The target is a thioredoxin domain-containing protein from a Phycisphaerae bacterium, possibly just one domain of the full protein. The binder is a 64-residue miniprotein with two helices.

Target sequence: MRILILLSLIMMSAGCASPQHTPAAKSESMRVLQGQPGEVVLLVFGSPDCPISNALSPEYQRLHEQLRERGGRFYLVHARPDVTMEKAKAHARDYRLNMPIVLDPDHALVKSMGATVTPEAVVLVLDGDGSYRKVYQGQVNNLYASLGNRRDHATEFWARDAIDASFDGGEVEVAYRKPLGCYIEQQR

Starting binder: QDEDFDSEDFEEYMERIFREFERDWEEAERNGGKSKFFKNAEDYERFKRYIKRMLRRYRERRRR

Predicted complex (target, then binder):
Amino acid sequence: MRILILLSLIMMSAGCASPQHTPAAKSESMRVLQGQPGEVVLLVFGSPDCPISNALSPEYQRLHEQLRERGGRFYLVHARPDVTMEKAKAHARDYRLNMPIVLDPDHALVKSMGATVTPEAVVLVLDGDGSYRKVYQGQVNNLYASLGNRRDHATEFWARDAIDASFDGGEVEVAYRKPLGCYIEQQR
Amino acid sequence: QDEDFDSEDFEEYMERIFREFERDWEEAERNGGKSKFFKNAEDYERFKRYIKRMLRRYRERRRR
Repeated sequence: MRILILLSLIMMSAGCASPQHTPAAKSESMRVLQGQPGEVVLLVFGSPDCPISNALSPEYQRLHEQLRERGGRFYLVHARPDVTMEKAKAHARDYRLNMPIVLDPDHALVKSMGATVTPEAVVLVLDGDGSYRKVYQGQVNNLYASLGNRRDHATEFWARDAIDASFDGGEVEVAYRKPLGCYIEQQR
Repeated sequence: QDEDFDSEDFEEYMERIFREFERDWEEAERNGGKSKFFKNAEDYERFKRYIKRMLRRYRERRRR
């Protein structure tokens, strides 16, 4: 009777006329949540047209290098439907970024994380079955005091500190900072 | 809760962003200096087009 659920294995065969069909390409962004228990994952929601997101590019690259050295992962997430992988790669080259890029045009990750602006960082510790603990969400660092007020240098490093605590077994002292940036356009 | 923007609606927020970044660009152009936010004129023009398009779509959705 509920063996029709086993025909859900057909979901992966994609070209079947069966009613159990999930477009793998559109939900592909959620694969970032798969991994080993205890894995540290940073998501940053960015935009090639957001000057605040672009100004944080040096910090993205530093965080990527730190995560790679310690066995964590960093994904730069582009949620605007008009951002193709080619445009995202060209932007990454221009800003000297080499972390993996994830496209989220259907906002599966945006909705799952509750992201609202670019840049917005989310630090996760995976449980290994697609579930996770969210240990930080918000501003990457305090480079911007307000929308139009950029500091010369950041002095608070909230995403970095949460990543460090997650690896070192320490407590995350700041688990949330309201993100500052460019609004993520709502889906139609 | 997350959609209130404290008392500033989305259109006002986006227009404030646009004015603040436009001011930076114009000041950099006038003084021959570097923008604090944009690498070059192409970056600035892309930002302008993006913001204008997003505001237009928002206004059309609210009216219809």

The target's site combines helical residues, including Pro51, Ile52, Asn54 and Tyr95, with loops around Asp49, Tyr144 to Arg150, and Leu180 to Gln186. All structures and binding effects described here are computed rather than measured.

## Trial 1

Q: The starting binder, our first baseline, has no reliable pose to show contacts. If loop residue Glu3 becomes Pro and Asp43 in helix 2 becomes Glu, is the complex more or less stable?

A: More stable, as predicted, and this becomes the baseline. Pro3 makes no lasting contact, while Glu43 hydrogen-bonds to the target's Tyr95. Its extra reach may help, though neither substitution is tested alone.

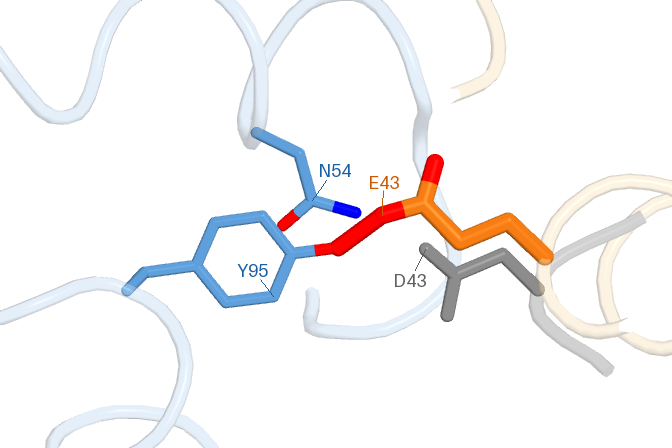
Asp43 to Glu near Asn54 and Tyr95, with the old side chain gray, the new one orange and target residues blue. Each close-up shows one of several predicted models, with close polar atoms joined by dashes; only those that persist from model to model count as bonds in the text.

## Trial 2

Q: Ile17 in helix 1 rests against the target's Leu147, and the backbone of loop residue Lys36 hydrogen-bonds to Arg150. If we change Ile17 to Tyr and Lys36 to Trp, do we lose affinity?

A: Yes, predicted affinity falls, and the baseline stays. The binder no longer docks reliably, so contacts cannot explain the loss. The bulky rings may fit poorly.

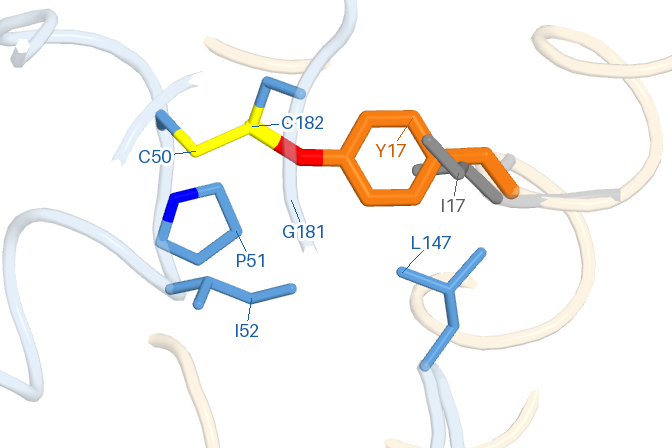
Ile17 to Tyr, with target residues including Ile52, Leu147 and Cys182.

## Trial 3

Q: Phe37, in the binder's loop, lies against the target's Tyr144 and Gly148. Does Phe37 to Tyr leave affinity intact?

A: Predicted affinity actually rises sharply, and Tyr37 is carried forward. Its ring contacts Pro51, Ile52 and Tyr144, and it hydrogen-bonds to the Gly148 backbone. The binder's Glu20 and Lys36 also gain contacts with that target loop. The added hydroxyl probably anchors the ring in this nonpolar patch.

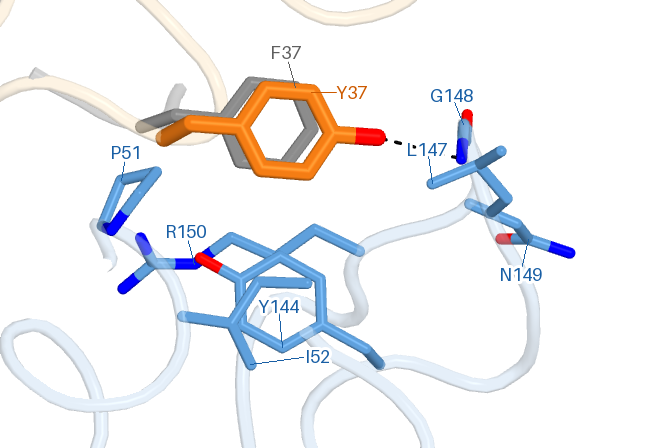
Phe37 to Tyr amid target residues including Pro51, Ile52, Tyr144 and Gly148.

## Trial 4

Q: The binder's Glu43 now hydrogen-bonds to the target's Asn54 and Tyr95. Assess whether Glu43 to Thr damages binding.

A: It does; predicted binding suffers badly, so Glu43 stays. Thr43 only grazes Tyr95, and the binder's Arg46 loses its hydrogen bonds to Pro48 and Tyr95. Threonine seems too short to maintain this polar network.

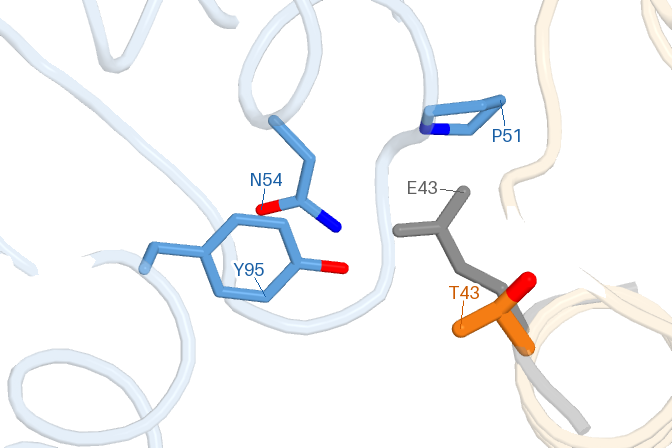
Glu43 to Thr beside the target's Pro51, Asn54 and Tyr95.

## Trial 5

Q: Loop residue Phe5 touches the target's Gln186, and Arg53 in helix 2 sits near the like-charged Arg80. With Phe5 to Lys and Arg53 to Tyr, is the complex more or less stable?

A: Less stable in the model, and both are dropped. Lys5 finds no regular partner, and Tyr53 just brushes Asp82. Losing the aromatic contact may outweigh any relief of repulsion.

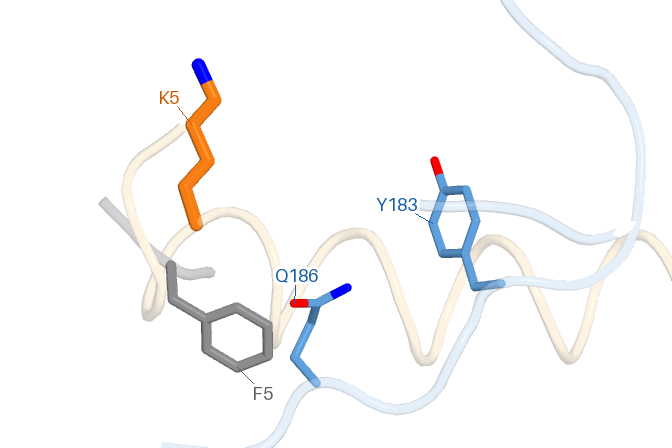
Phe5 to Lys near the target's Tyr183 and Gln186.

## Trial 6

Q: Loop residue Asp4 has no lasting target contact, and Phe10 in helix 1 leans on the target's Tyr183. Do Asp4 to Phe and Phe10 to Pro cost affinity?

A: No, we gain predicted affinity, and both join the baseline. Phe4 also lacks a regular partner, and Pro10 still meets Tyr183, so contacts do not explain the gain. Proline may suit the start of the helix.

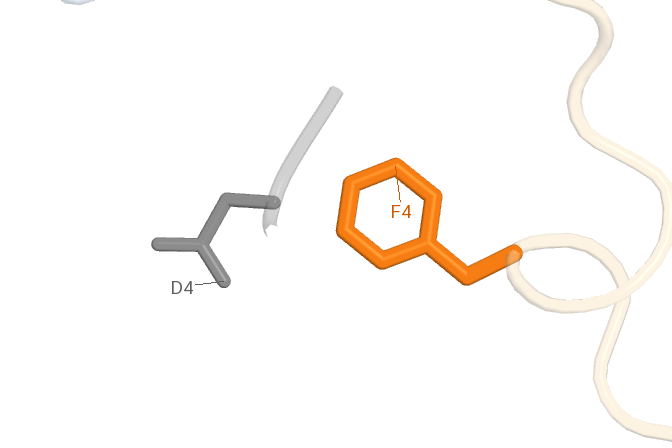
Asp4 to Phe, with the old binder overlaid on the new pose and no target residue near enough to draw.

## Trial 7

Q: Phe21 in helix 1 covers the target's Pro51 and Ile52. Arg46 in helix 2 forms a salt bridge with Asp49 and hydrogen-bonds to Tyr95 and the Pro48 backbone. Do Phe21 to Leu and Arg46 to Thr leave affinity intact?

A: Yes, predicted affinity is about the same, and the baseline stands. Leu21 keeps Pro51, Thr46 touches Asp49, and the binder's Glu43 gains contact with Pro51. Arg46's polar bonds appear dispensable, at least in this pairing.

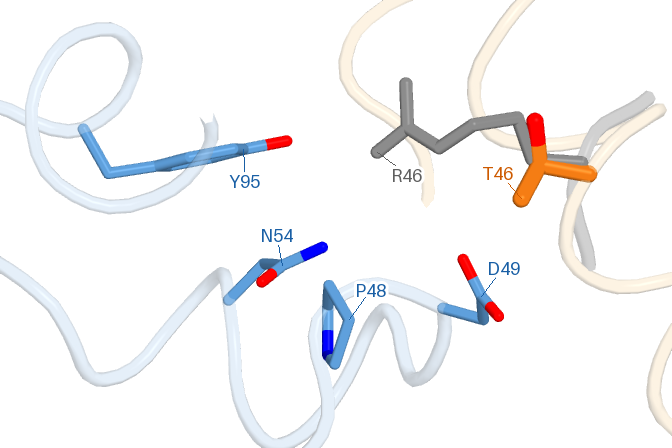
Arg46 to Thr near the target's Pro48, Asp49, Asn54 and Tyr95.

## Trial 8

Q: Glu20 in helix 1 lies along the target's Leu147 and Gly148, and Tyr58 in helix 2 meets Tyr183 and Glu185. Assess whether Glu20 to Lys with Tyr58 to Phe damages binding.

A: It does; modelled binding weakens, and neither is kept. Lys20 retains the old contacts, but Phe58 loses Glu185, and the binder's Lys36 lets go of Tyr144 and Gly148. Either the charge reversal or the missing hydroxyl could be responsible.

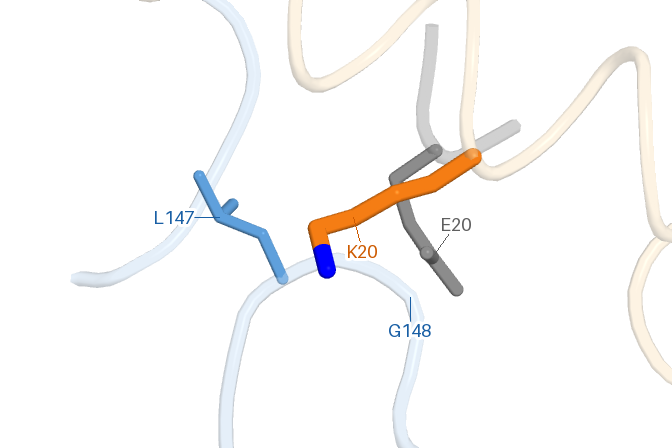
Glu20 to Lys beside the target's Leu147 and Gly148.

## Trial 9

Q: The binder's Tyr37 links the target's Pro51, Ile52, Tyr144 and Gly148, while Met54 in helix 2 touches Glu185. Would Tyr37 to Ile with Met54 to His make the complex more or less stable?

A: Much less stable, by prediction, so the baseline holds. His54 adds contact with Tyr183, but Ile37 reaches only Pro51. Losing the ring and its hydrogen bond is the likelier cause.

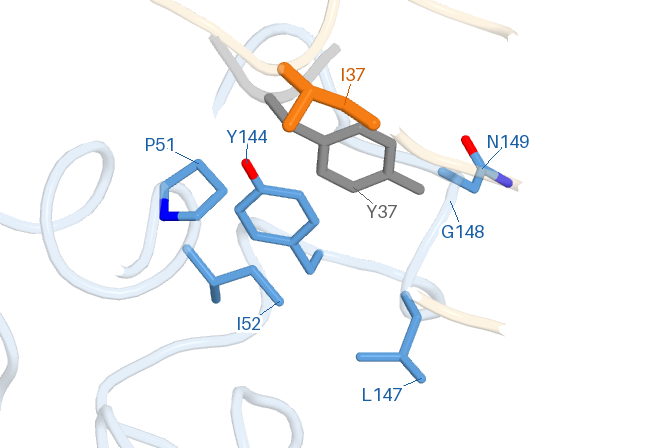
Tyr37 to Ile, with target residues including Pro51, Ile52, Tyr144 and Gly148.

## Trial 10

Q: In helix 1, Arg16 skims the target's Leu147, and Glu20 contacts Leu147 and Gly148. If we change Arg16 to Gln and Glu20 to Met, do we lose affinity?

A: Yes, predicted affinity falls steeply, and both are discarded. Gln16 has no lasting contact, while Met20 keeps glutamate's partners. As in trial 8, the binder's Lys36 loses Tyr144 and Gly148. Glu20's charge may help position it, though neither trial isolates that effect.

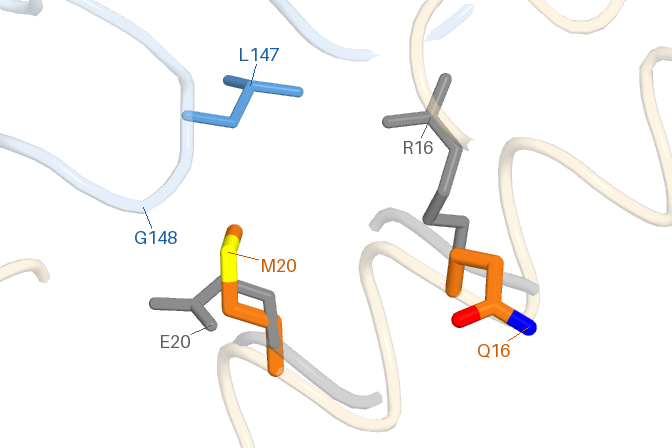
Glu20 to Met and Arg16 to Gln near the target's Leu147 and Gly148.

## Trial 11

Q: Lys39, in the binder's loop, rests on the target's Tyr95. Does Lys39 to Arg leave affinity intact?

A: Yes, computed affinity is essentially unchanged, and Lys39 stays. Arg39 adds a salt bridge with Asp94 and a hydrogen bond to Tyr95. These may do little more than replace bonds to water.

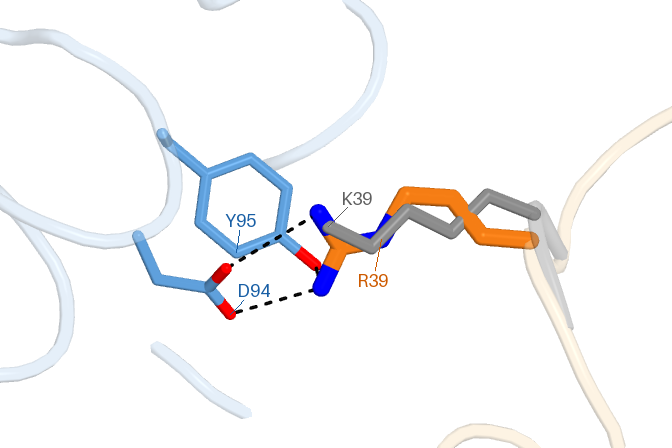
Lys39 to Arg beside the target's Asp94 and Tyr95.

## Trial 12

Q: Arg61, late in helix 2, forms a salt bridge with the target's Glu185. Assess whether Arg61 to Asn damages binding.

A: It doesn't; predicted binding holds about level, and the baseline is retained. Asn61 makes no regular contact. The bridge may be redundant, since the binder's Arg57 also pairs with Glu185.

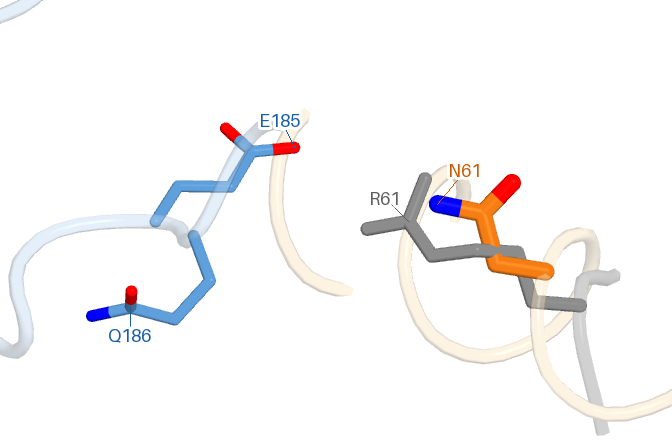
Arg61 to Asn near the target's Glu185 and Gln186.

## Trial 13

Q: The binder's Pro10 touches the target's Tyr183, and Tyr37 spans Pro51, Ile52, Tyr144 and Gly148. With Pro10 to Trp and Tyr37 to Thr, is the complex more or less stable?

A: Far less stable in the model, and neither is adopted. Trp10 keeps Tyr183, but Thr37, like isoleucine, touches only Pro51. A hydroxyl on so short a side chain probably cannot reach Gly148.

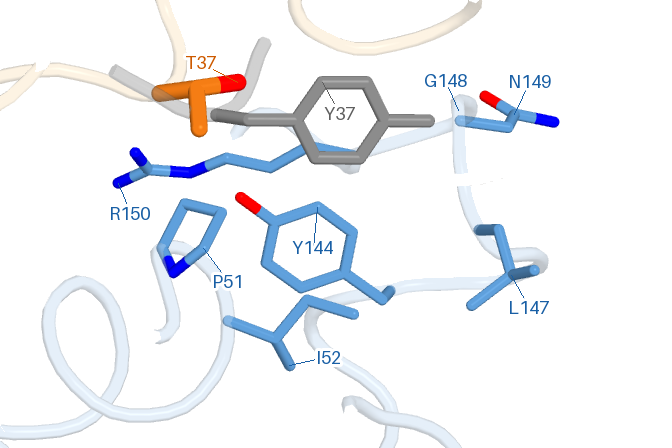
Tyr37 to Thr, with target residues including Pro51, Ile52, Tyr144 and Gly148.

## Trial 14

Q: The binder's Ile17 contacts the target's Leu147, and Tyr37 sits on Pro51, Ile52 and Tyr144 while bonding to Gly148. Do Ile17 to Met and Tyr37 to Trp cost affinity?

A: Yes, predicted affinity drops heavily, leaving the baseline in place. Met17 adds Cys182 and Trp37 adds Leu147, but the hydrogen bond to Gly148 disappears. Extra packing apparently cannot replace it, although Met17 may share the blame.

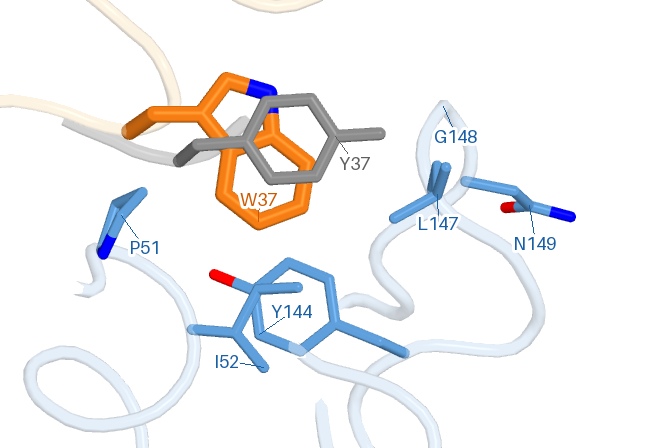
Tyr37 to Trp, with target residues including Pro51, Tyr144, Leu147 and Gly148.

## Trial 15

Q: The binder's Glu43 touches the target's Asn54 and hydrogen-bonds to Tyr95, while Arg61 pairs with Glu185. Do Glu43 to Asn and Arg61 to Thr leave affinity intact?

A: No, predicted affinity drops sharply, and both are set aside. Thr61 touches Arg188, and Asn43 scarcely reaches Tyr95. Since replacing Arg61 was tolerated earlier, the shorter, uncharged residue 43 is the likelier cause.

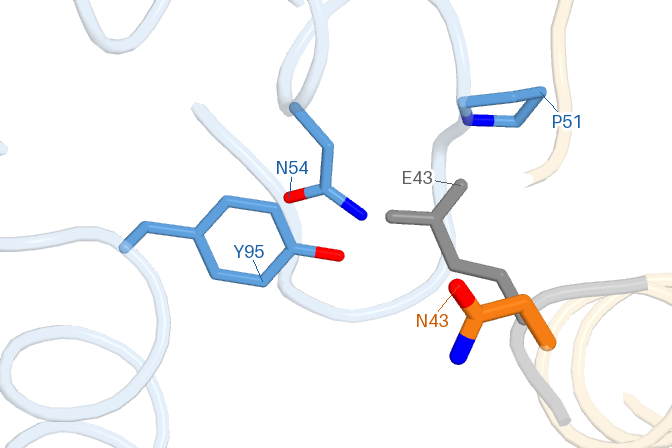
Glu43 to Asn beside the target's Pro51, Asn54 and Tyr95.

## What the target wants

The best design comes from trial 6 and carries Pro3, Phe4, Pro10, Tyr37 and Glu43. It has a confidently modelled interface and is predicted to bind far better than the start.

Final binder: QDPFFDSEDPEEYMERIFREFERDWEEAERNGGKSKYFKNAEEYERFKRYIKRMLRRYRERRRR

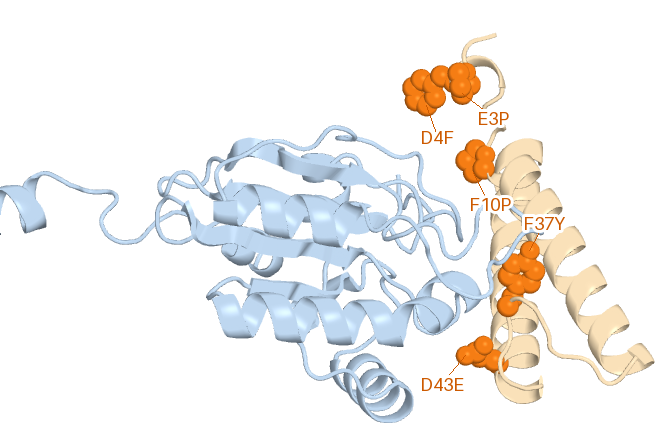
The final complex, with the target pale blue, the binder pale orange and side chains that differ from the start as orange spheres.

The predictions favor tyrosine at binder position 37, with its ring against the target's Pro51, Ile52 and Tyr144 and a hydrogen bond to the Gly148 backbone. They also favor the length and charge of glutamate at 43, facing Asn54 and Tyr95. Less certainly, they support keeping Ile17 and Glu20 against the target's Leu147 loop. The binder's Pro10, Tyr13, Met14 and Tyr58 supply further packing around the target's Tyr183.

Binder positions 39 and 61, and 21 and 46 together, tolerate the substitutions tried, and adding a salt bridge need not improve predicted affinity. The changes to avoid are those that remove the ring or hydroxyl at 37, shorten the side chain at 43, or loosen Lys36's hold on the target's Tyr144 to Arg150 loop.